Tuning a nanobody against a Bacteroides BACON domain-containing protein

The starting design is a nanobody (VHH) that lays all three CDRs across the strands and neighbouring loops of its target, a BACON domain-containing protein from Bacteroides. All structures and effects on binding here are computational predictions, not experimental measurements.

Target sequence: MTYLKYILLTLITCLALSSCSNEDESVNYKPEPSPFSVKVNENTTVGAAATQITATITAGTDGWWIDVPTGSWCGFNAAVTSYTIYGSGNKTITIYIAANKTGESRTQTVTFHPTFGLAPVTVTIIQGA

Starting nanobody: QVQLQESGGGLVQPGGSLRLSCTASESISGIELVGWYRQISGKERELVARIRIGDGRTDYSDSVKGRFTITRDNTKNTVYLQMNSLKRGDTAVYYCNALVFVGRLPATIWGQGTQVTVSS

The predicted pose of the binder on its target:
């Protein structure tokens, strides 16, 4: 919005020439995607008990969505029945992890999908037995 | 504004097949994710299958793996659900759902639903 931060002020023949310069820059502007990053706030290796971790998304004003495979033991609600969420901008989200009753360590990838053609970010959760 | 229309539901005997279609009113290249959900009478909607439009990756609920296949045809703005080896427990209203971004804001769009009845 206010990224064009200098206003030429030209007193003299300030008139048309200054206007033309600024207009050309304005006409050539092309919005860039905001940088997309994900920071996991806790250890991604967790014990067997039910728990949760959080991740902070930095996306400026851009949209994003996050998924795990359908039926995963990680999810986006406390019951671990939500396998996709979406939003925009900077936000901290919670990943809920069901108790591991399998007797074996298990691994799940969580995928953070930006928009505007940016590459996804993956987070791997390892849950012990 | 994207609108979704389901078709292909009907009555079929156990072991039979149906193909559901979900046609978007606009190009599906602007859609991030399409899912098929079903609602068994008296229960909440549940995800059955989904496809990422950008890369074609799919996944399925355990109850339908090996029997159902989700595919896309970008030239027809349509996502299909091929349902084989149908069982009585597959009886439900099936809904198509899409995740889109309007500008930078997320929105989900639901179709009106199509009834699938598996009965002998």
């Amino acid at each position: 919005m206010t990224y064009l931060k200098y206003i030429l002020l030209t007193l003299i023949t300030c008139l048309a020439l200054s206007s033309c310069s600024n207009e050309d820059e304005s006409v050539n502007y092309k919005p860039e995607p905001s940088p997309f990053s994900v920071k996991v706030n806790e250890n991604t290796t967790v014990g067997a008990a039910a728990t949760q971790i959080t991740a902070t998304i930095t996306a400026g004003t851009d949209g994003w969505w996050i998924d795990v495979p359908t039926g995963s033991w990680c999810g986006f609600n406390a019951a671990v029945t939500s396998y996709t969420i979406y939003g925009s901008g900077n936000k901290t989200i919670t990943i809920y992890i069901a108790a591991n009753k399998t007797g074996e360590s298990r691994t799940q990838t969580v995928t953070f999908h930006p928009t505007f053609g940016l590459a996804p970010v993956t987070v791997t959760i390892i849950q012990g037995a | 504004q994207v609108q979704l229309q389901e078709s292909g539901g009907g009555l079929v005997q156990p072991g039979g097949s149906l193909r559901l279609s979900c046609t978007a009113s606009e190009s599906i290249s602007g859609i991030e994710l399409v899912g098929w959900y079903r609602q068994i009478s008296g229960k909440e909607r549940e995800l059955v299958a989904r496809i990422r439009i950008g890369d074609g990756r799919t996944d399925y609920s355990d109850s339908v793996k090996g029997r159902f296949t989700i595919t896309r045809d970008n030239t027809k703005n349509t996502v299909y659900l091929q349902m084989n080896s149908l069982k009585r427990g597959d009886t439900a209203v099936y809904y198509c759902n899409a995740l889109v971004f309007v500008g930078r804001l997320p929105a989900t769009i639901w179709g009106q639903g199509t009834q699938v009845t598996v009965s002998s």

Residues are numbered sequentially along each chain, without an antibody numbering scheme. Target W65 sits in the middle of the site, contacted by the binder's E32, L33, R52, L99 and F101. On one flank, binder L47, R50 and D59 gather around target T70. Elsewhere, binder L99, P106 and T108 rest against target Y86, while binder R104 pairs with target D62. Each trial mutates the reference, meaning the best design so far, and is compared with it. All mutations are in the binder.

1. R52K and F101R. In CDR2, R52 forms a salt bridge with target D67 and lies against W65 and H113. In CDR3, F101 covers target G63, W64, W65 and T115. The pair is expected to reduce affinity sharply, so the starting design remains the reference. No reliable binding pose emerges. Disturbing two neighbours of target W65 may be the trouble, but their effects cannot be separated.

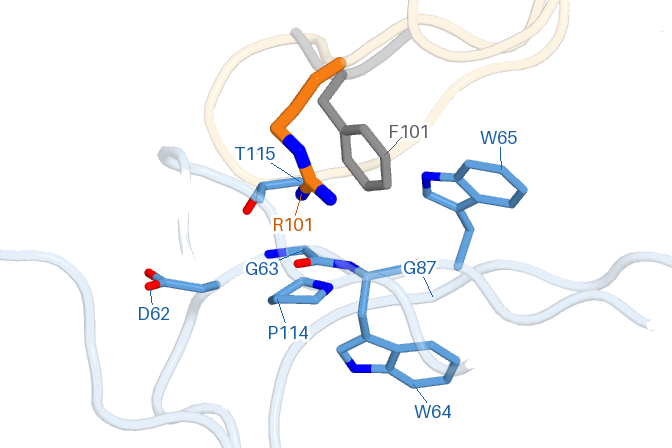
F101R overlaid on the reference pose near target G63, W64, W65 and T115, with the old side chain gray, the new one orange and target residues blue. The close-ups each come from a single predicted structure, whose polar contacts are dashed; some don't hold up in repeat predictions, and the text doesn't count them.

2. R52Y and D59Y. R52 touches target W65, D67 and H113, while D59, also in CDR2, hydrogen bonds to target T70, including its backbone. This variant is a far poorer predicted binder and is dropped. Its placement is uncertain. Tyrosines cannot keep the salt bridge and may not reproduce the short aspartate's hydrogen bonds, though either mutation could be responsible.

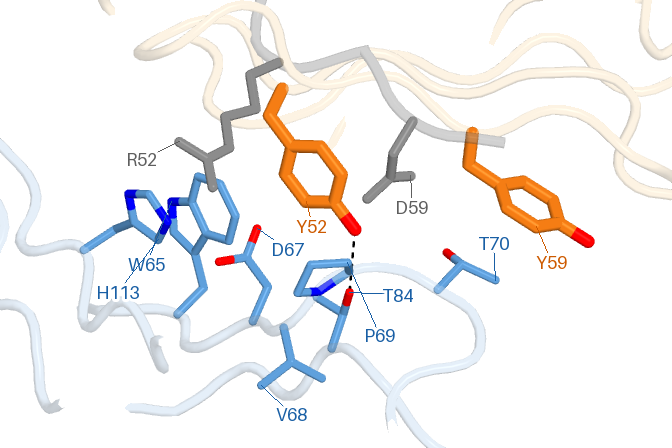
R52Y and D59Y with target W65, D67, T70 and H113.

3. G54K. This CDR2 glycine has no consistent contact with the target. The mutation comes out behind in the prediction and is not kept. There is no dependable pose, and no lost glycine contact to explain the result. The loop may need the backbone freedom that glycine allows.

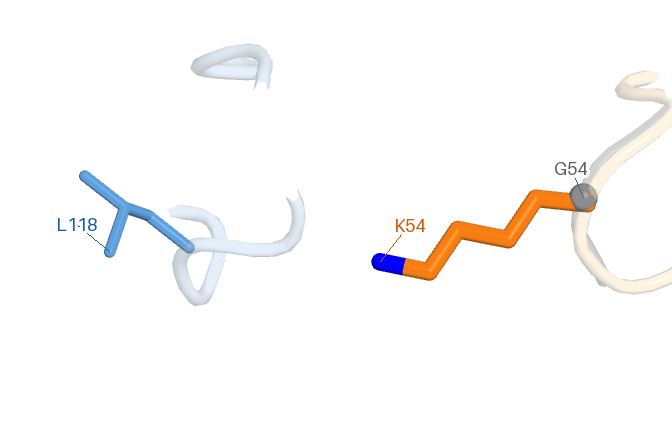
G54K overlaid on the reference pose near target L118.

4. R50P and F101K. R50 in CDR2 hydrogen bonds to target T70, T84 and the backbone of V68, and F101 sits against target G63 through W65 and T115. Together the mutations are expected to hurt badly, and the reference stands. The complex cannot be modelled with confidence. Proline offers none of arginine's hydrogen bond donors and can distort a strand, a plausible cost on top of whatever the lysine does.

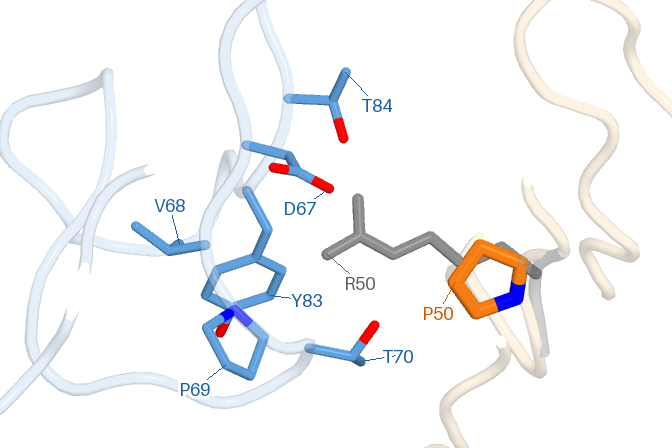
R50P overlaid on the reference pose beside target V68, T70 and T84.

5. E32F and T108E. E32 in CDR1 both touches and hydrogen bonds to target W65, and T108 in CDR3 leans on target Y86. This pair is expected to enhance affinity and becomes the reference. F32 lies against W65 without the hydrogen bond, while E108 keeps the Y86 contact and adds a hydrogen bond to it. Binder L33 now reaches target T84, and binder R104 makes a backbone-to-backbone hydrogen bond with target G63. Meanwhile binder R52 loses target H113, and binder L99 loses target W65. A phenyl ring probably suits the broad indole surface, and a carboxylate is a natural partner for a tyrosine hydroxyl, but neither mutation can be credited alone.

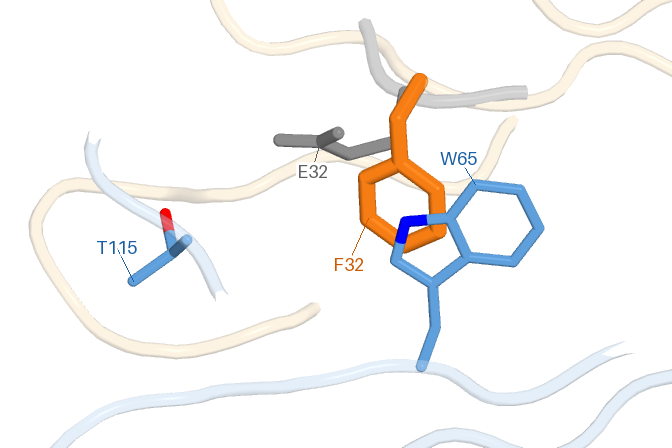
E32F with target W65 and T115.

6. F101R. In the new reference, F101 still covers target G63, W64, W65 and T115. The mutation comes out far behind in the prediction and is discarded. No convincing pose is found. With these neighbours around it, a flexible, charged arginine seems unable to stand in for the flat ring.

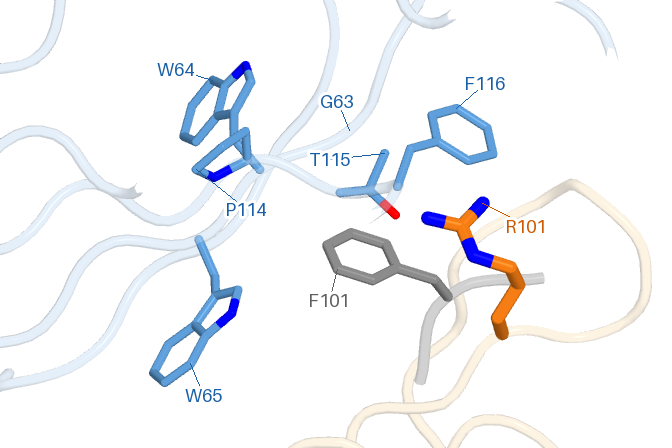
F101R overlaid on the reference pose near target G63, W65, T115 and F116.

7. F101R and A107E. The ring on target G63 through W65 and T115 is replaced along with a CDR3 alanine that has no steady target partner. The result is a much poorer predicted binder, leaving the reference unchanged. Its pose is unresolved. Adding an acid to the loop offsets the new charge, but apparently does not make up for the lost packing.

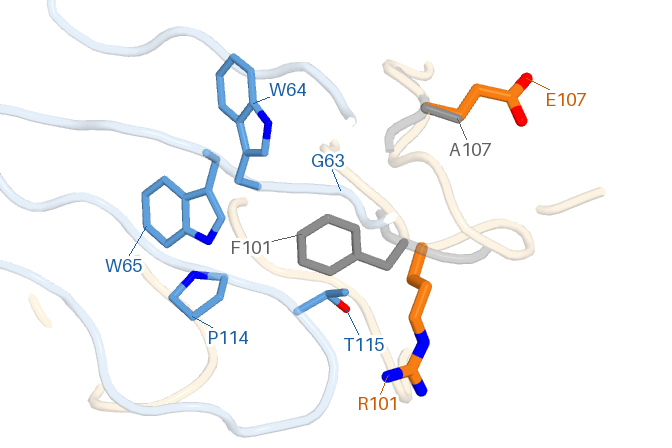
F101R and A107E overlaid on the reference pose near target G63, W64, W65 and T115.

8. L105E and P106G. In CDR3, L105 only grazes target T61 and S88, whereas P106 rests on target Y86 and G87. The pair is expected to reduce affinity greatly and is set aside. New contacts cannot be assigned reliably. Glycine removes both proline's packing surface and its rigidity, which may loosen the loop, although the glutamate could also contribute.

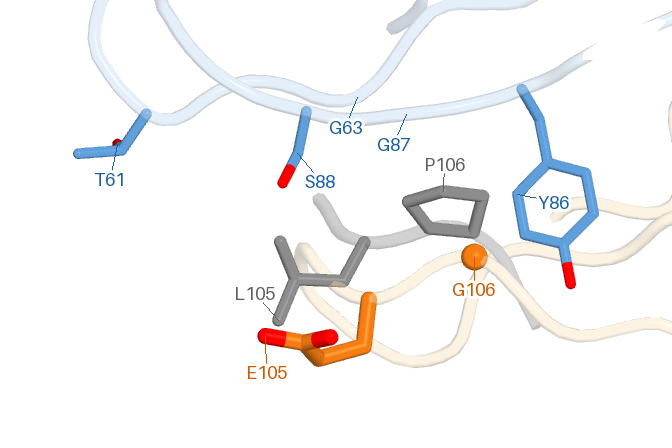
P106G and L105E with target T61, Y86, G87 and S88.

9. F32D. F32 lies against target W65. The swap is expected to hurt severely, so phenylalanine stays. The variant has no well-defined pose. Since the starting glutamate could contact W65, negative charge alone is an unlikely explanation. Aspartate may be too short to make glutamate's hydrogen bond and too small and polar to pack like phenylalanine.

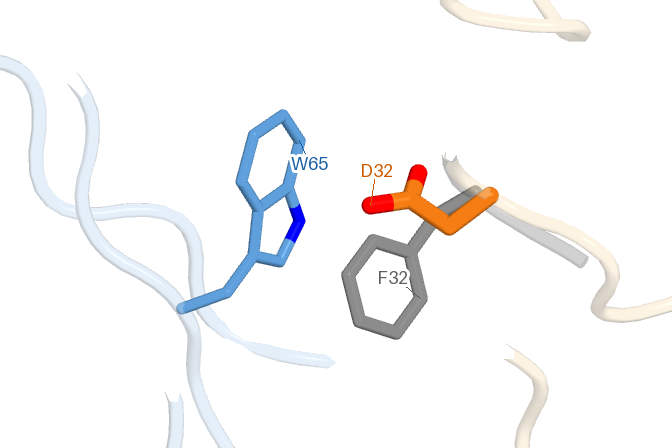
F32D overlaid on the reference pose beside target W65.

10. F101N. The old side chain is the ring spanning target G63, W64, W65 and T115. The asparagine variant falls far behind in the prediction and is not carried forward. It cannot be placed on the target with confidence. A small amide probably leaves much of this patch uncovered, so the position is sensitive even when no charge is added.

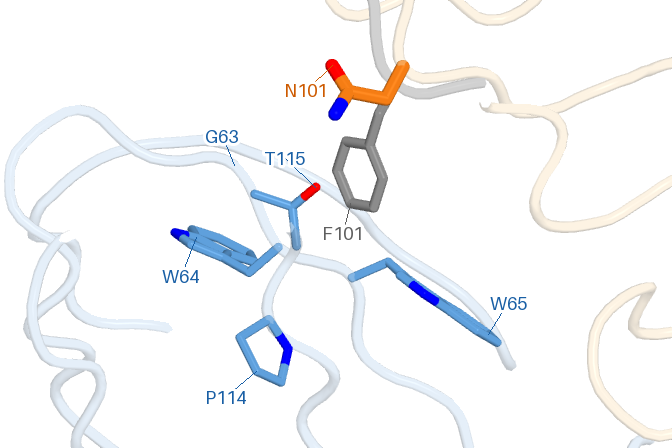
F101N overlaid on the reference pose near target G63, W64, W65 and T115.

11. R104W and L105V. R104 in CDR3 makes a salt bridge with target D62, hydrogen bonds to T61, lies along both and F116, and bonds backbone to backbone with G63. Binder L105 just brushes target T61 and S88. This is a far poorer predicted binder, and the reference holds. No trustworthy pose results. Tryptophan cannot replace the charge pair, which makes it the likelier culprit, but the valine is not tested separately.

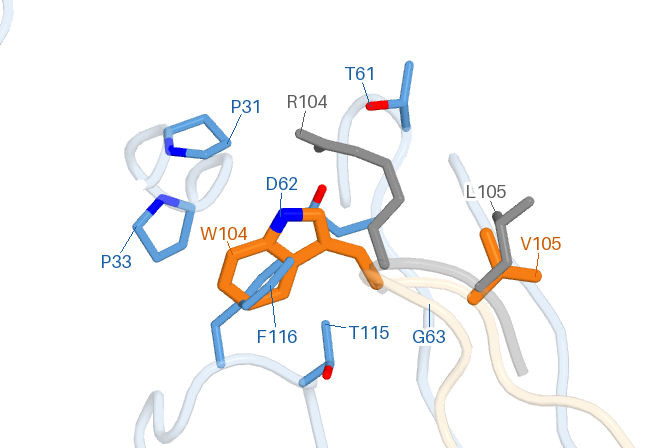
R104W and L105V overlaid on the reference pose near target T61, D62, G63 and F116.

12. L33K and P106F. L33 in CDR1 touches target W65 and T84, and P106 sits on target Y86 and G87. The mutations are expected to reduce affinity steeply, and neither is kept. The binding geometry is left uncertain. Lysine may bury a charge beside the tryptophan, and phenylalanine may be too bulky for the proline's place.

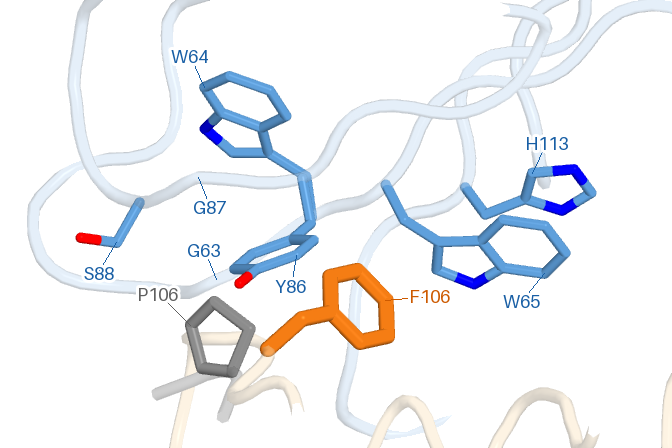
P106F overlaid on the reference pose among target G63, W65, Y86 and G87.

13. R50Y and R104N. R50 hydrogen bonds to target V68, T70 and T84, while R104 engages target T61, D62, G63 and F116. The variant comes out far behind in the prediction and is dropped. It yields no credible pose. Neither replacement has arginine's charge or spread of hydrogen bond donors, so both polar flanks of the interface may suffer.

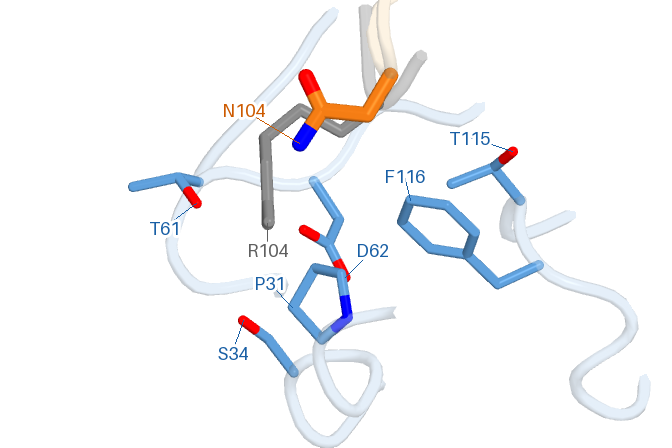
R104N overlaid on the reference pose near target T61, D62 and F116.

14. R52F and F101R. R52 rests on target W65 and pairs with D67, and F101 covers target G63 through W65 and T115. This combination is expected to enhance affinity greatly and becomes the reference. The nanobody shifts on the target. F52 lies against target W65 and D67, while R101 contacts target T115 and F116 and hydrogen bonds to the T115 backbone. Binder R57 takes over the salt bridge with target D67, binder F32 reaches target T115, and binder L99 regains target W65. F101R alone does badly on the same background in trial 6, so adding R52F makes the difference. Perhaps the new ring restores aromatic packing on W65 in a pose that gives the arginine a backbone partner. How R52F would fare alone is unknown.

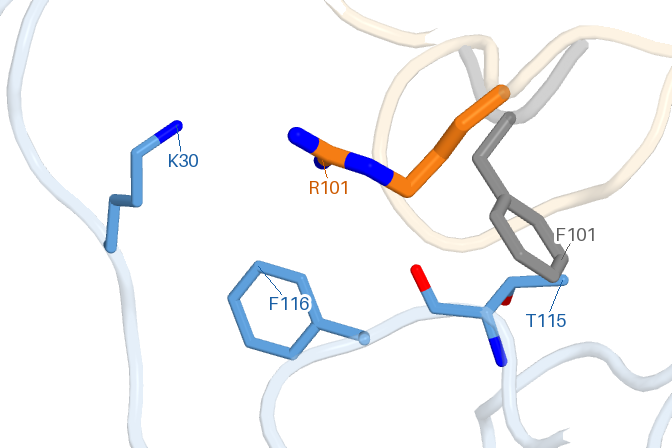
F101R near target K30, T115 and F116, with the previous binder overlaid on the new pose.

15. V100F. This CDR3 valine makes no lasting contact with the target. The mutation is expected to hurt a great deal, so the trial 14 design remains the reference. No secure pose is available, and direct contacts do not explain the loss. A larger side chain might disturb the loop that presents binder L99 and R101.

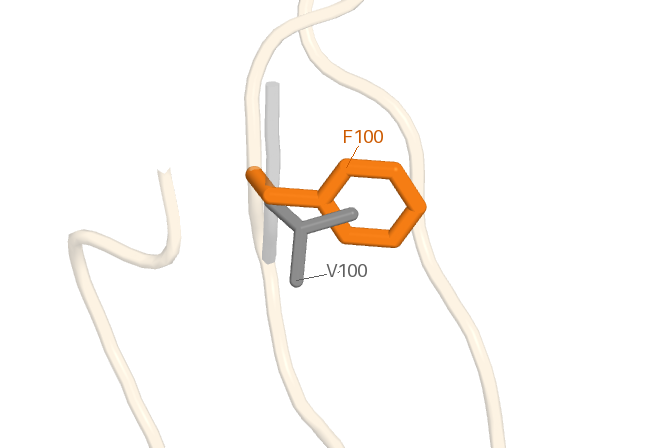
V100F overlaid on the reference pose, with no target residue close enough to draw.

16. I31F. This CDR1 isoleucine makes no lasting contact with the target. The variant is a better predicted binder and becomes the reference. F31 does not consistently touch the target either, but binder L33 picks up packing against target W65. The benefit is probably indirect, perhaps through a change in how CDR1 sits.

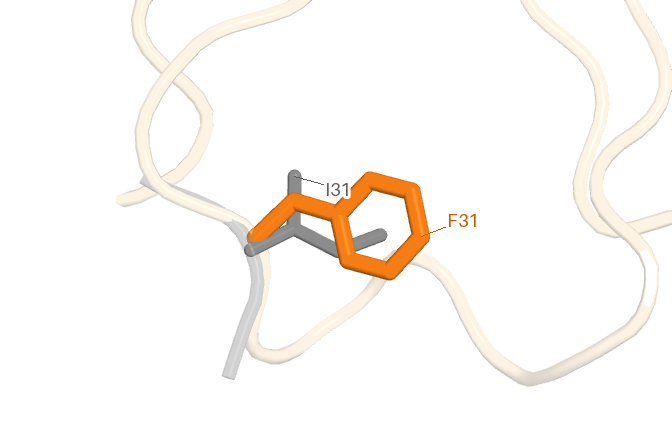
I31F, with no target residue close enough to draw.

The best design overall is the one from trial 16, carrying I31F, E32F, R52F, F101R and T108E. It is a far better predicted binder than the start, and its interface is modelled with confidence.

Final nanobody: QVQLQESGGGLVQPGGSLRLSCTASESISGFFLVGWYRQISGKERELVARIFIGDGRTDYSDSVKGRFTITRDNTKNTVYLQMNSLKRGDTAVYYCNALVRVGRLPAEIWGQGTQVTVSS

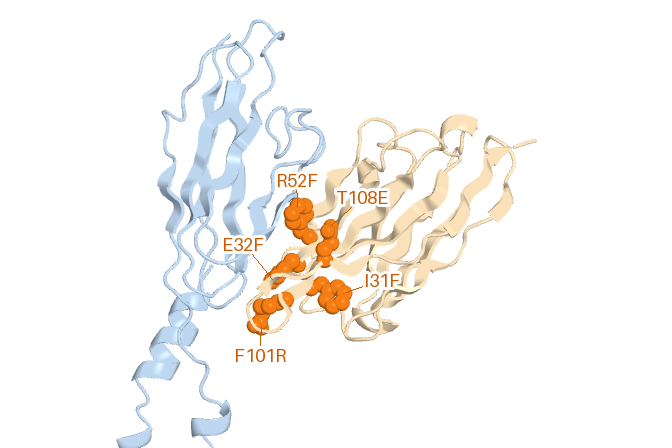
The final complex, with the target pale blue, the binder pale orange and the side chains that differ from the start as orange spheres.

The predictions favor a hydrophobic cluster around target W65, supplied here by binder F32, L33, F52 and L99, with F31 apparently helping indirectly. At target Y86 they favor packing from binder L99 and P106 plus a hydrogen bond acceptor such as E108, although that glutamate is only tested alongside E32F.

Around this core they favor well-matched polar side chains. Binder R50 and D59 hydrogen bond to the target's T70 loop, with L47 resting against it, and binder R57 pairs with target D67. Binder R104 pairs with target D62 and, in the final model, also hydrogen bonds to the backbone of target P31, E32 and G63. Binder positions 52 and 101 are best chosen together, since phenylalanine is preferred at 101 alongside R52, while arginine there comes out ahead only with F52.

The predictions disfavor short polar residues at binder positions 32 and 101, lysine at 54 and phenylalanine at 100. Every variant that replaces binder L33, R50, D59, R104 or P106 also falls far behind, but those mutations all come in pairs, so the case for preserving each one is less direct.